Interface substitutions in a nanobody against a phage tail assembly protein

A phenylalanine, presented on a helix among charged and polar neighbours, marks the site studied here on a phage tail assembly protein from Burkholderiaceae. The binder is a nanobody (VHH). Nothing is measured in the laboratory: structures are computed, and each outcome is judged from the predicted interface.

Target sequence: MDSNVDSNVASDATDRVDSVTIRLNYPATFDGVVRDTLTLRRPKVRDMRAAQKIAPGDEEGQELAIFAALAGVSPNDLEGMDLGDYHRVQDAYFRLTSAGKNQPENAQGAGKAAA

Starting nanobody sequence: EVQLVESGGGLVQPGGSLRLSCAASGFSLSFRIMSWVRQAPGKGLEWIGRIDISGTISYNPSLQSLVTISRDNSKNTLYLQMNSLRAEDTATYYCARIRLLGGQVMDYWGQGTTVTVSS

Modelled complex:
């Protein structure tokens, strides 16, 4: 199965990735315009802080808020996307924020999570 | 409540194969980025690989020829197939859920399943 993610760069640790473009399998409406792509810019600290303030304690709401800010669209329009396309946005965000890394940052300190 | 339960470990001869399972409950595996890691006795954690939400898999390059990650969404189970096992592959193997926001934080782990490769 082919991926519809159209990354600007998927490369080694020395490359800089400034944005990622996701091709949508199911075009969606953003600001009244039907589009078949979304482009996410790199997040800044202020984007994370804004998302935490908008949706405190709500990880899914924080995701919507930060993706909306990075793509320059409304969170409501993102909610109108196909779920599979939204999953590709989530994966693209992960790659964008962890470019060049294959190992988790906290592996040496990780242990079993308590319930 | 989120739980991850690894199984399938045991004693295996060098050159042998083993398939590990990670049964997830309290969340859908198909909506999360998941990872396999291992810890050999007396050693630190070593990353094996990752499967993203859409199903794309990335491996630790030093282990890529030995392992295959897959998942079965209908059983909410993640798998690690290991082949051509060597004594240095003796370790406790864990599956972990990766939190999407805030980098590559593993927020939930299983108890692990132990693989011993010995004659």
């Amino acid at each position: 199965m082919d991926s519809n993610v159209d990354s600007n760069v998927a490369s080694d640790a020395t490359d800089r990735v400034d944005s990622v473009t996701i091709r949508l399998n199911y075009p969606a409406t953003f600001d009244g315009v039907v589009r078949d792509t979304l482009t996410l810019r790199r997040p800044k600290v202020r984007d994370m802080r804004a998302a935490q303030k908008i949706a405190p304690g709500d990880e899914e709401g924080q995701e919507l808020a930060i993706f909306a800010a990075l793509a320059g669209v409304s969170p409501n329009d993102l909610e109108g996307m196909d779920l599979g396309d939204y999953h590709r946005v989530q994966d693209a965000y992960f790659r964008l924020t962890s470019a060049g890394k294959n190992q988790p940052e906290n592996a040496q300190g990780a242990g079993k999570a308590a319930a | 409540e989120v739980q991850l339960v690894e199984s399938g470990g045991g004693l295996v001869q060098p050159g042998g194969s083993l398939r590990l399972s990670c049964a997830a409950s309290g969340f859908s595996l198909s909506f999360r980025i998941m990872s396999w890691v291992r810890q050999a006795p007396g050693k630190g954690l070593e990353w094996i690989g990752r499967i993203d939400i859409s199903g794309t898999i990335s491996y630790n390059p030093s282990l890529q020829s030995l392992v295959t990650i897959s998942r079965d969404n209908s059983k909410n189970t993640l798998y690690l197939q290991m082949n051509s096992l060597r004594a240095e592959d003796t370790a406790t193997y864990y599956c972990a859920r990766i939190r999407l926001l805030g980098g590559q934080v593993m927020d939930y782990w299983g108890q692990g399943t132990t693989v011993t490769v010995s004659s």

Numbering is sequential along each chain and follows no antibody scheme. The phenylalanine is target F94, initially surrounded by binder I33, R50, I98, L100 and Q104. Target H87, Q90, D91, Y93 and R95 lie near it, a second helical stretch presents E59, Q62 and E63, and a C-terminal loop meets the nanobody framework. Each trial modifies the parent, meaning the best design so far, and is compared with it.

In trial 1, binder S54→A leaves the predicted interaction essentially undisturbed. This CDR2 serine hydrogen-bonds to target D91 through both side chain and backbone, and alanine keeps only the backbone bond. The hydroxyl thus appears dispensable, but its removal brings no gain and is not carried forward.

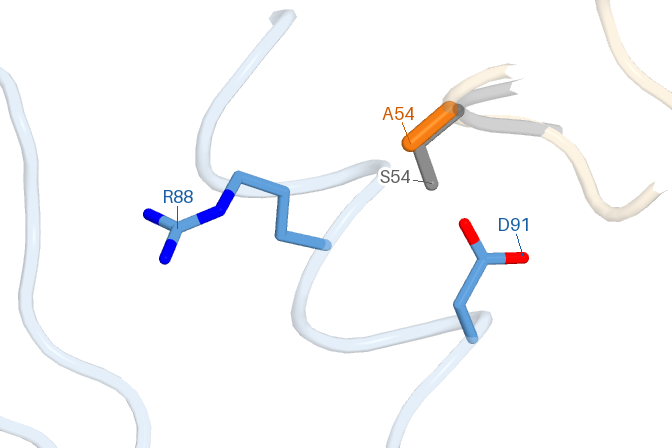
Binder S54→A near target R88 and D91, with the old side chain in gray, the new one in orange and target residues in blue. Dashes in these pictures mark polar contacts in a single prediction; some don't hold up in repeat predictions, and the text doesn't count them.

If the binder undergoes I33→M, as in trial 2, its complex is expected to form less readily. I33 in CDR1 rests against target F94, whereas the methionine variant cannot be placed reliably. A compact, branched side chain may support the ring better than a longer, flexible one. Isoleucine stays.

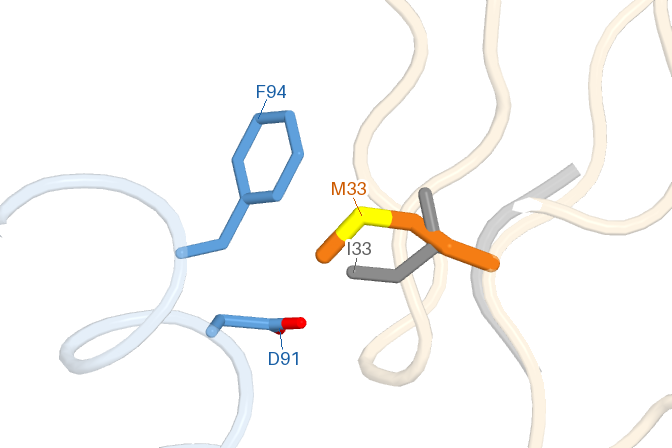
Binder I33→M beside target D91 and F94.

As for L100→Y in trial 3, the binder is predicted to hold the target far more loosely. L100 in CDR3 fits among target E63, Q90, Y93 and F94, and with tyrosine no dependable arrangement emerges. The space between these helical stretches probably accommodates a large, rigid ring poorly.

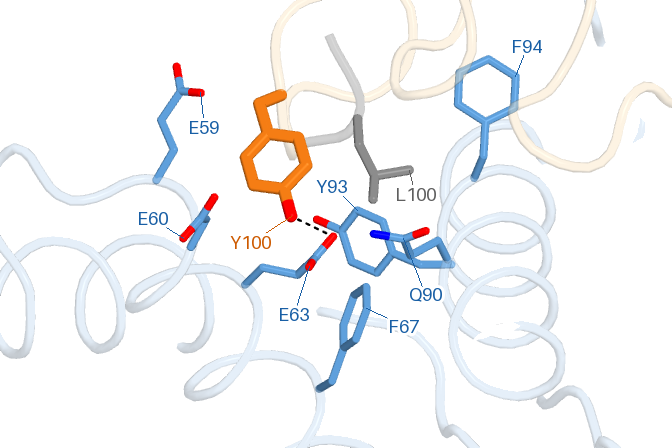
Binder L100→Y among target residues including E63, Q90, Y93 and F94.

The variant in trial 4 combines R99→Y, Q104→D and D107→P, and is predicted to bind far worse. In the parent's CDR3, R99 forms a salt bridge with target E59, Q104 touches target F94 and hydrogen-bonds to target S98, and D107 grazes target A113. The variant has no reliable placement. Lost polar pairings or a proline-constrained loop could be responsible, but the effects cannot be separated.

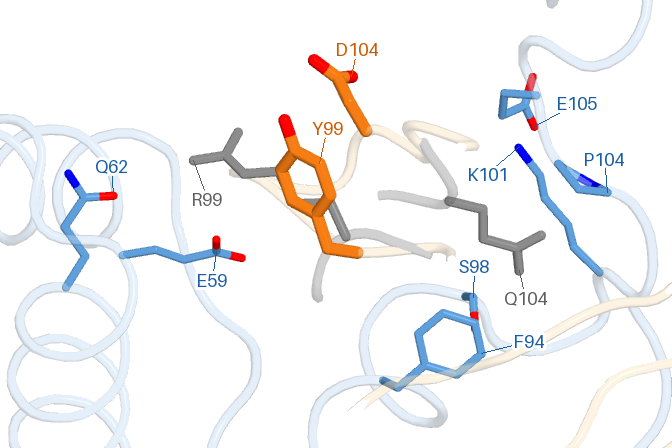
Binder Q104→D and R99→Y, laid onto the parent's pose, near target E59, Q62, F94 and S98.

Owing to I53→K in trial 5, the modelled interaction is severely undermined. I53 in CDR2 lies against target H87, Q90 and D91, with a backbone hydrogen bond to D91. Lysine might seem a natural partner for that aspartate, yet the variant's position is uncertain, suggesting that the spot suits compact nonpolar packing better than a long charged chain.

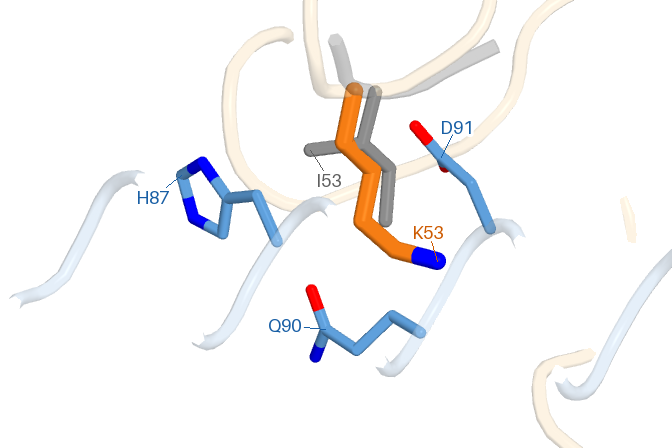
Binder I53→K beside target H87, Q90 and D91.

When the binder undergoes D52→F in trial 6, the complex is predicted to form far more readily. The CDR2 aspartate makes a salt bridge with target R95 but also sits close to the like charge of target D91. Phenylalanine gives up the bridge and lies against target D91, F94 and R95. Relief of repulsion and added aromatic packing plausibly outweigh the lost ion pair. This variant becomes the parent.

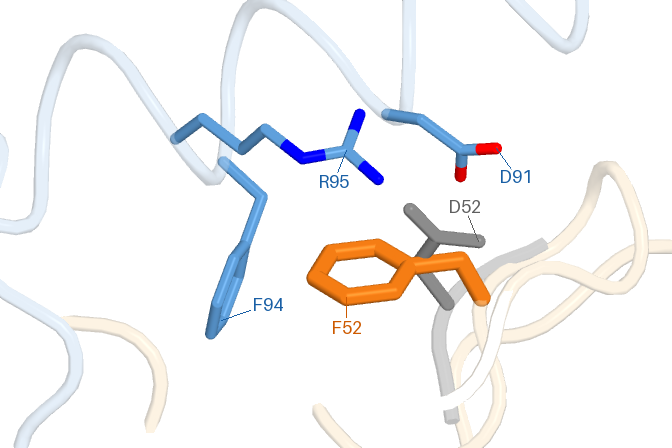
Binder D52→F beside target D91, F94 and R95.

With regard to S28→T in trial 7, predicted binding is tighter. Neither side chain at this CDR1 position makes a persistent target contact. Elsewhere, binder I53 gains packing against target D91, while binder W109 loses it against target G111. These contacts do not clearly explain the improvement. T28 is carried forward with F52.

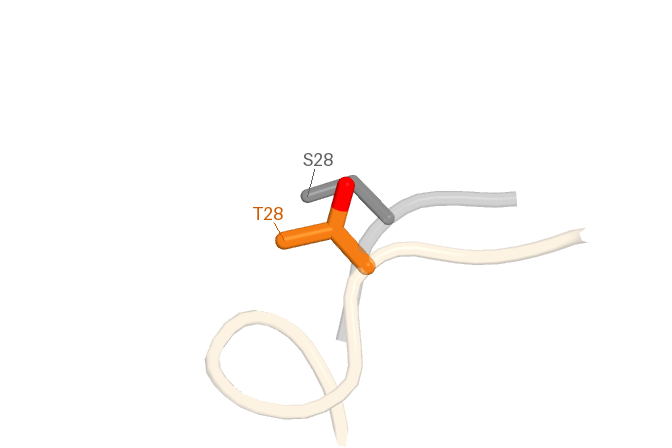
Binder S28→T, with no target residue close enough to be drawn.

The R32→Y variant of trial 8 is computed to bind far worse. R32 in CDR1 forms a salt bridge with target E59, whereas tyrosine finds no lasting partner. The binder shifts, and its L100 loses contact with target E63 and F67, so the charge pair may help position CDR3 as well as supply attraction.

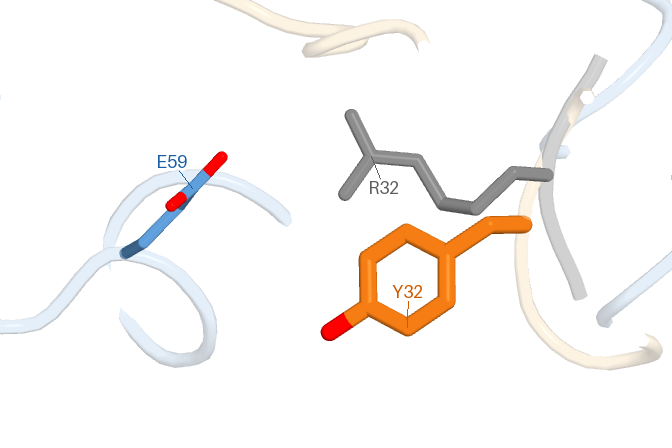
Binder R32→Y near target E59.

With M106→W in trial 9, the modelled interaction is about as strong as before. The CDR3 methionine only brushes target E105, N106 and A107, while tryptophan packs against them and hydrogen-bonds to E105. Binder L45 also gains contact with target A107, but binder L100 leaves target E63 and F67. Gains on the loop may be offset by losses on the helix, and the parent stands.

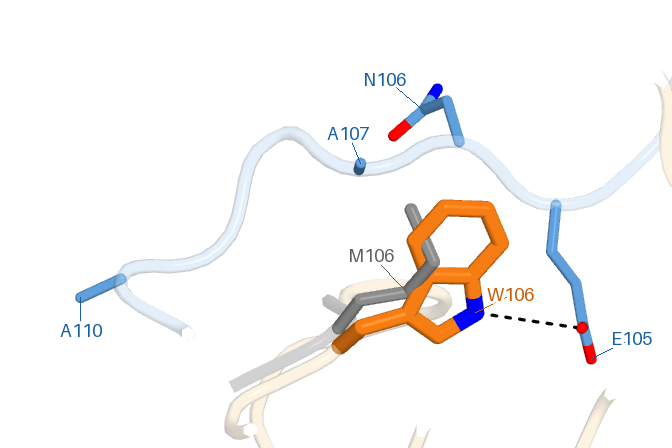
Binder M106→W beside target E105, N106, A107 and A110.

If the binder takes R32→H, as in trial 10, the complex is expected to form less readily. Histidine is shorter than arginine and mostly uncharged, and the salt bridge with target E59 disappears. In the shifted pose, binder L100 again loses target E63 and F67. New contacts of binder W47 with target Q103 and binder Y108 with target K112 apparently fail to compensate.

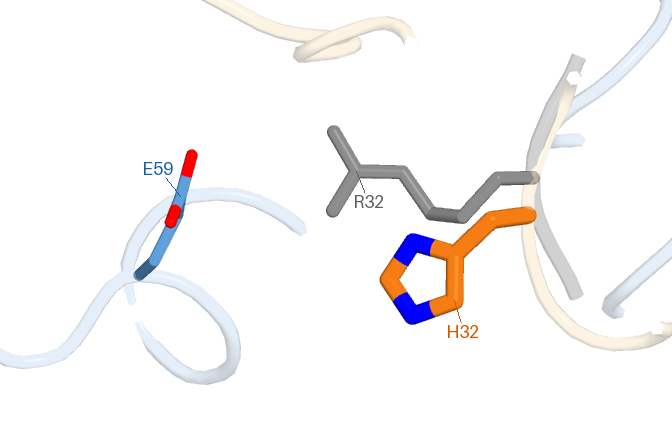
Binder R32→H near target E59.

As for R32→P, L100→M and D107→F together in trial 11, predicted binding is far looser. The substitutions remove the salt bridge to target E59, alter the side chain lodged between target E63 and F94, and eliminate a like charge near E59. No trustworthy pose results. Loss of R32 is a plausible contributor given the single substitutions there, although its share is unknown.

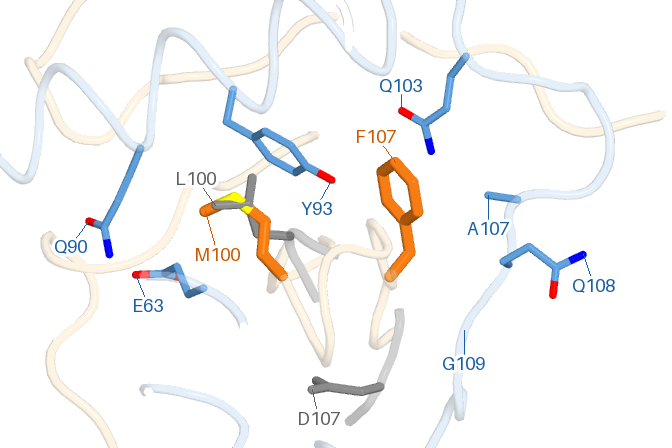
Binder L100→M and D107→F with target residues including E63, Q90, Y93 and A107.

The variant in trial 12 carries F31→Y, S35→D and L101→D, and is predicted to bind far worse. In the parent, CDR1 residue F31 touches target L83 and H87, S35 has no regular target partner, and CDR3 residue L101 meets target M48, Q62, E63 and Y93. The variant's binding geometry is unresolved. A carboxylate near target E63 could be repelled, but no substitution is tested alone.

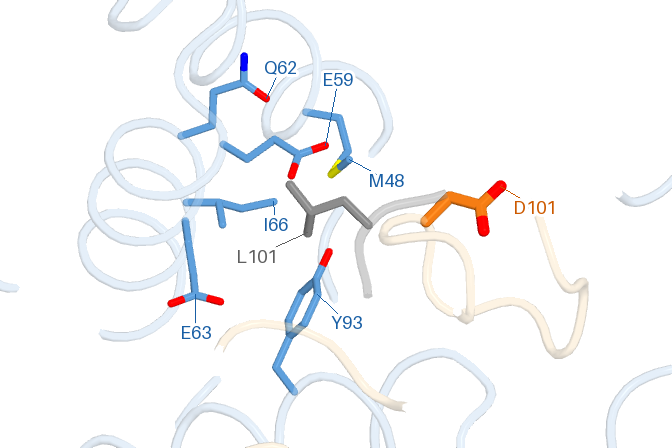
Binder L101→D among target M48, E59, Q62, E63, I66 and Y93.

Following L100→K in trial 13, the predicted interaction is largely undisturbed. Leucine's packing against target E63, F67, Q90, Y93 and F94 gives way to a salt bridge with E63 and contact with E59. The pose moves, and binder R32 loses its bridge to target E59. A flexible lysine seems able to trade packing for charge pairing, an option tyrosine lacks. The parent keeps leucine.

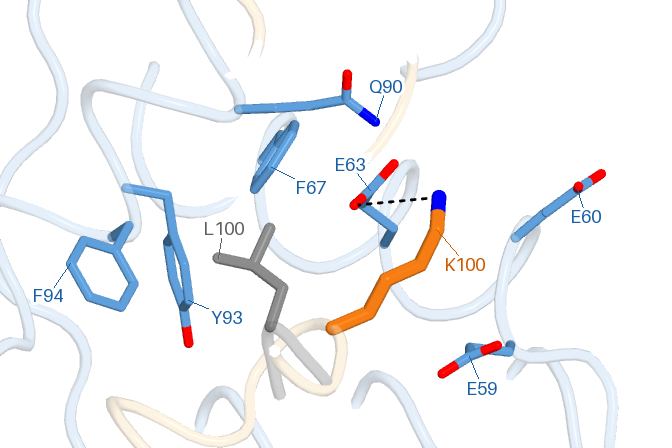
Binder L100→K among target residues including E59, E63, F67 and F94.

When the binder undergoes I53→R in trial 14, the complex is predicted to form far less readily. Arginine still touches target H87 and Q90 and reaches E63 for a salt bridge, but loses the packing and backbone hydrogen bond with D91. As the binder moves, its F52 leaves target R95 and its L100 leaves target E63 and F67. As with lysine here, a long cation appears to disrupt the fit of CDR2.

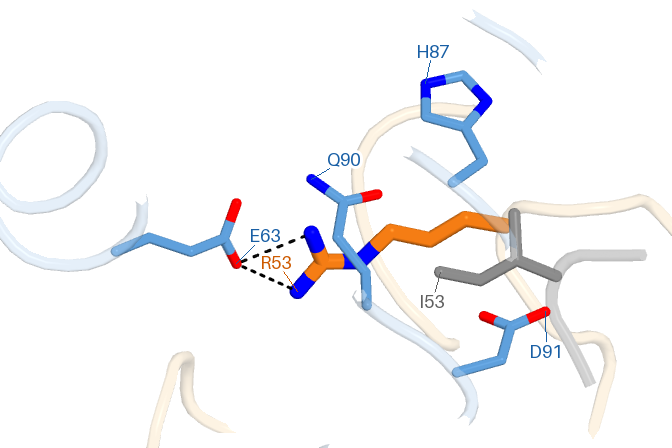
Binder I53→R near target E63, H87, Q90 and D91.

Regarding F31→L, R99→K and Y108→R in trial 15, the binder is expected to hold the target more loosely. Position 31 goes from packing against target L83 and H87 to skimming H87, position 99 retains only marginal contact with target E59, and position 108 in CDR3 loses target G111. The pose also shifts. Thinner packing is a reasonable explanation, though it cannot be assigned to one substitution.

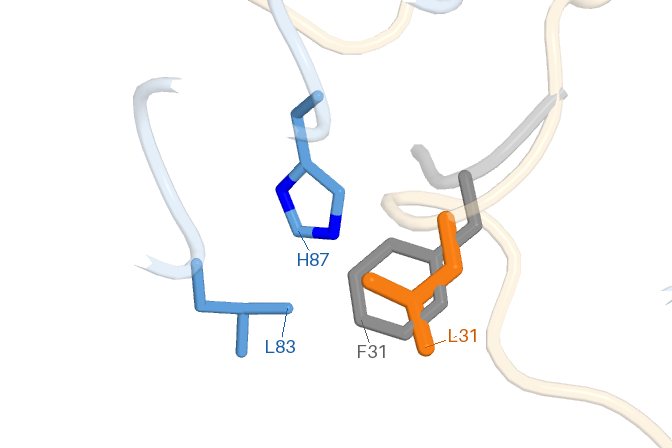
Binder F31→L beside target L83 and H87.

The variant in trial 16 combines F52→Y, L101→V and Q104→G, and is predicted to bind better. Y52 preserves the ring's contacts with target D91, F94 and R95. V101 keeps target Q62 and E63 but releases M48 and Y93, and G104 only grazes target F94 and E105. In the adjusted pose, binder R99 hydrogen-bonds to target Q62, and framework W47 and W109 gain target Q103 and G111 respectively, although binder L100 loses target F67. Smaller CDR3 side chains may let the binder settle differently, but the credit belongs to the set, which passes into the new parent.

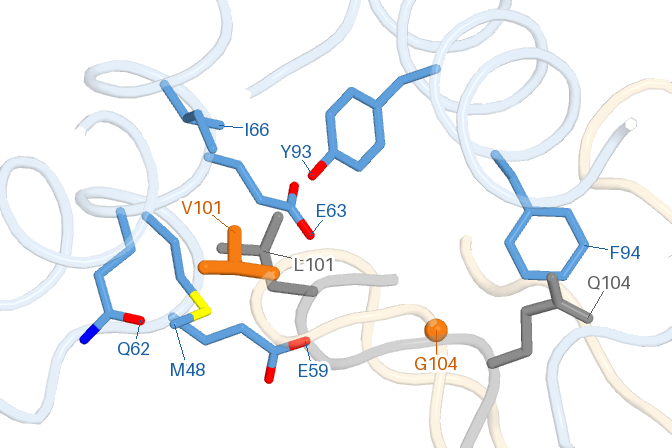
Binder L101→V and Q104→G with target residues including M48, Q62, E63, Y93 and F94.

Due to V101→R in trial 17, the computed interaction is greatly weakened. Where valine touches target Q62 and E63, arginine reaches target M48 and I66, pairs with E59 and hydrogen-bonds to Q62. However, the pose shifts, binder R99 loses both target E59 and Q62, and binder W47 loses target Q103. The new arginine seems to displace an existing one from its partners.

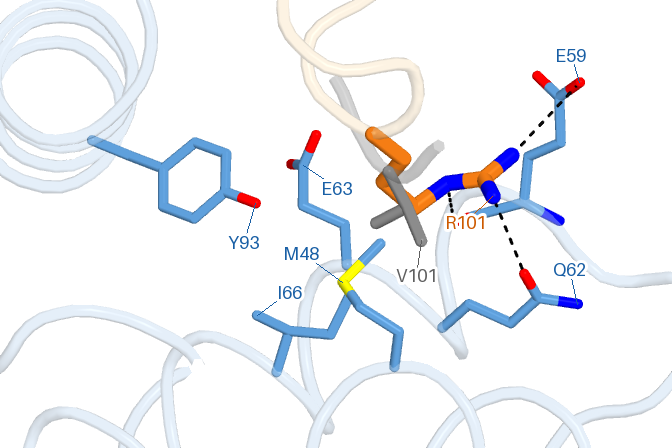
Binder V101→R among target M48, E59, Q62, E63, I66 and Y93.

If the binder undergoes M106→Y, as in trial 18, the complex is expected to form about as readily. Methionine in this parent lies against target E105, whereas tyrosine only skims target A107, G109 and A110, and binder W109 loses target K112. Together with the tryptophan result, this suggests a tolerant position facing an adaptable loop. Methionine is retained.

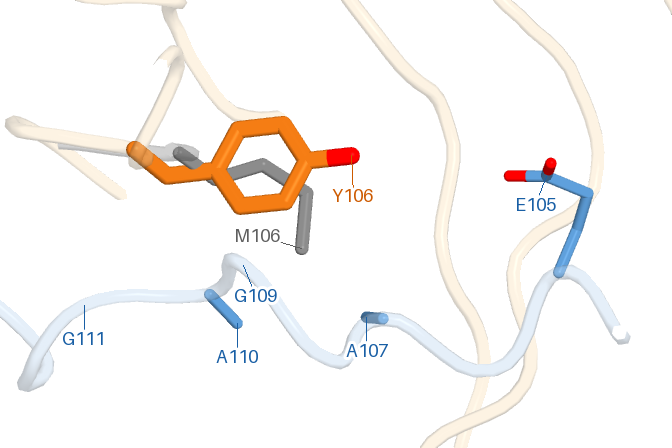
Binder M106→Y near target E105, A107, G109, A110 and G111.

As for V101→T in trial 19, predicted binding is much like the parent's. Threonine keeps the contacts with target Q62 and E63 and adds I66. Its branched shape resembles valine's, and its hydroxyl is presumably acceptable beside these polar residues. Valine stays.

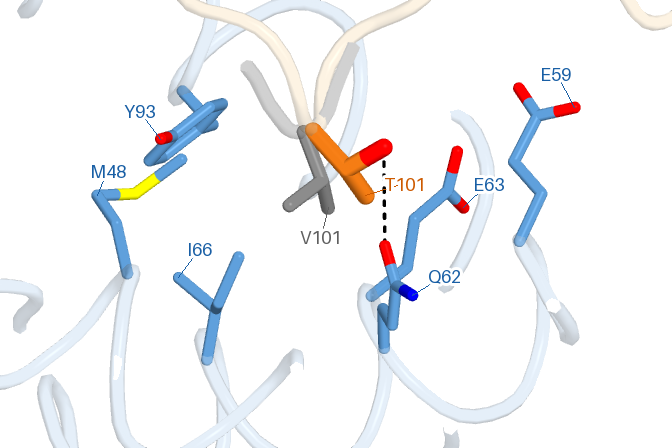
Binder V101→T among target M48, E59, Q62, E63, I66 and Y93.

The best design overall is that of trial 16. It differs from the start by S28→T, D52→Y, L101→V and Q104→G, is predicted to bind far better, and has a confidently modelled interface.

Final nanobody sequence: EVQLVESGGGLVQPGGSLRLSCAASGFTLSFRIMSWVRQAPGKGLEWIGRIYISGTISYNPSLQSLVTISRDNSKNTLYLQMNSLRAEDTATYYCARIRLVGGGVMDYWGQGTTVTVSS

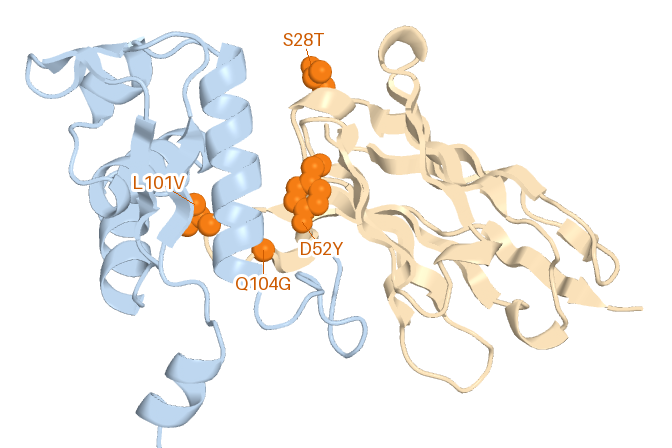
The whole final complex, with the target in pale blue, the binder in pale orange and side chains that differ from the start as orange spheres.

The predictions favor a binder that covers target F94 and its helical neighbours with largely nonpolar side chains. This means an aromatic ring at binder position 52, isoleucine at 33 and 53, and leucine at 100, where lysine is also tolerated through different contacts. Target D91 accepts a backbone hydrogen bond from binder 53 and another from 54, whose hydroxyl is optional. Toward target E59, Q62 and E63, the predictions favor arginine at binder 32 and, on evidence from combined substitutions, at 99, alongside a small branched valine or threonine at 101. Threonine at binder 28 is favored for unclear reasons, while aromatic rings at 106 offer no net gain.

The binder features to avoid, according to the same predictions, are an acid at 52 beside target D91, a long cation at 53, methionine at 33, tyrosine at 100, a ring in place of R32, and arginine at 101. A new salt bridge is not expected to help when it displaces the contacts that already seat the binder.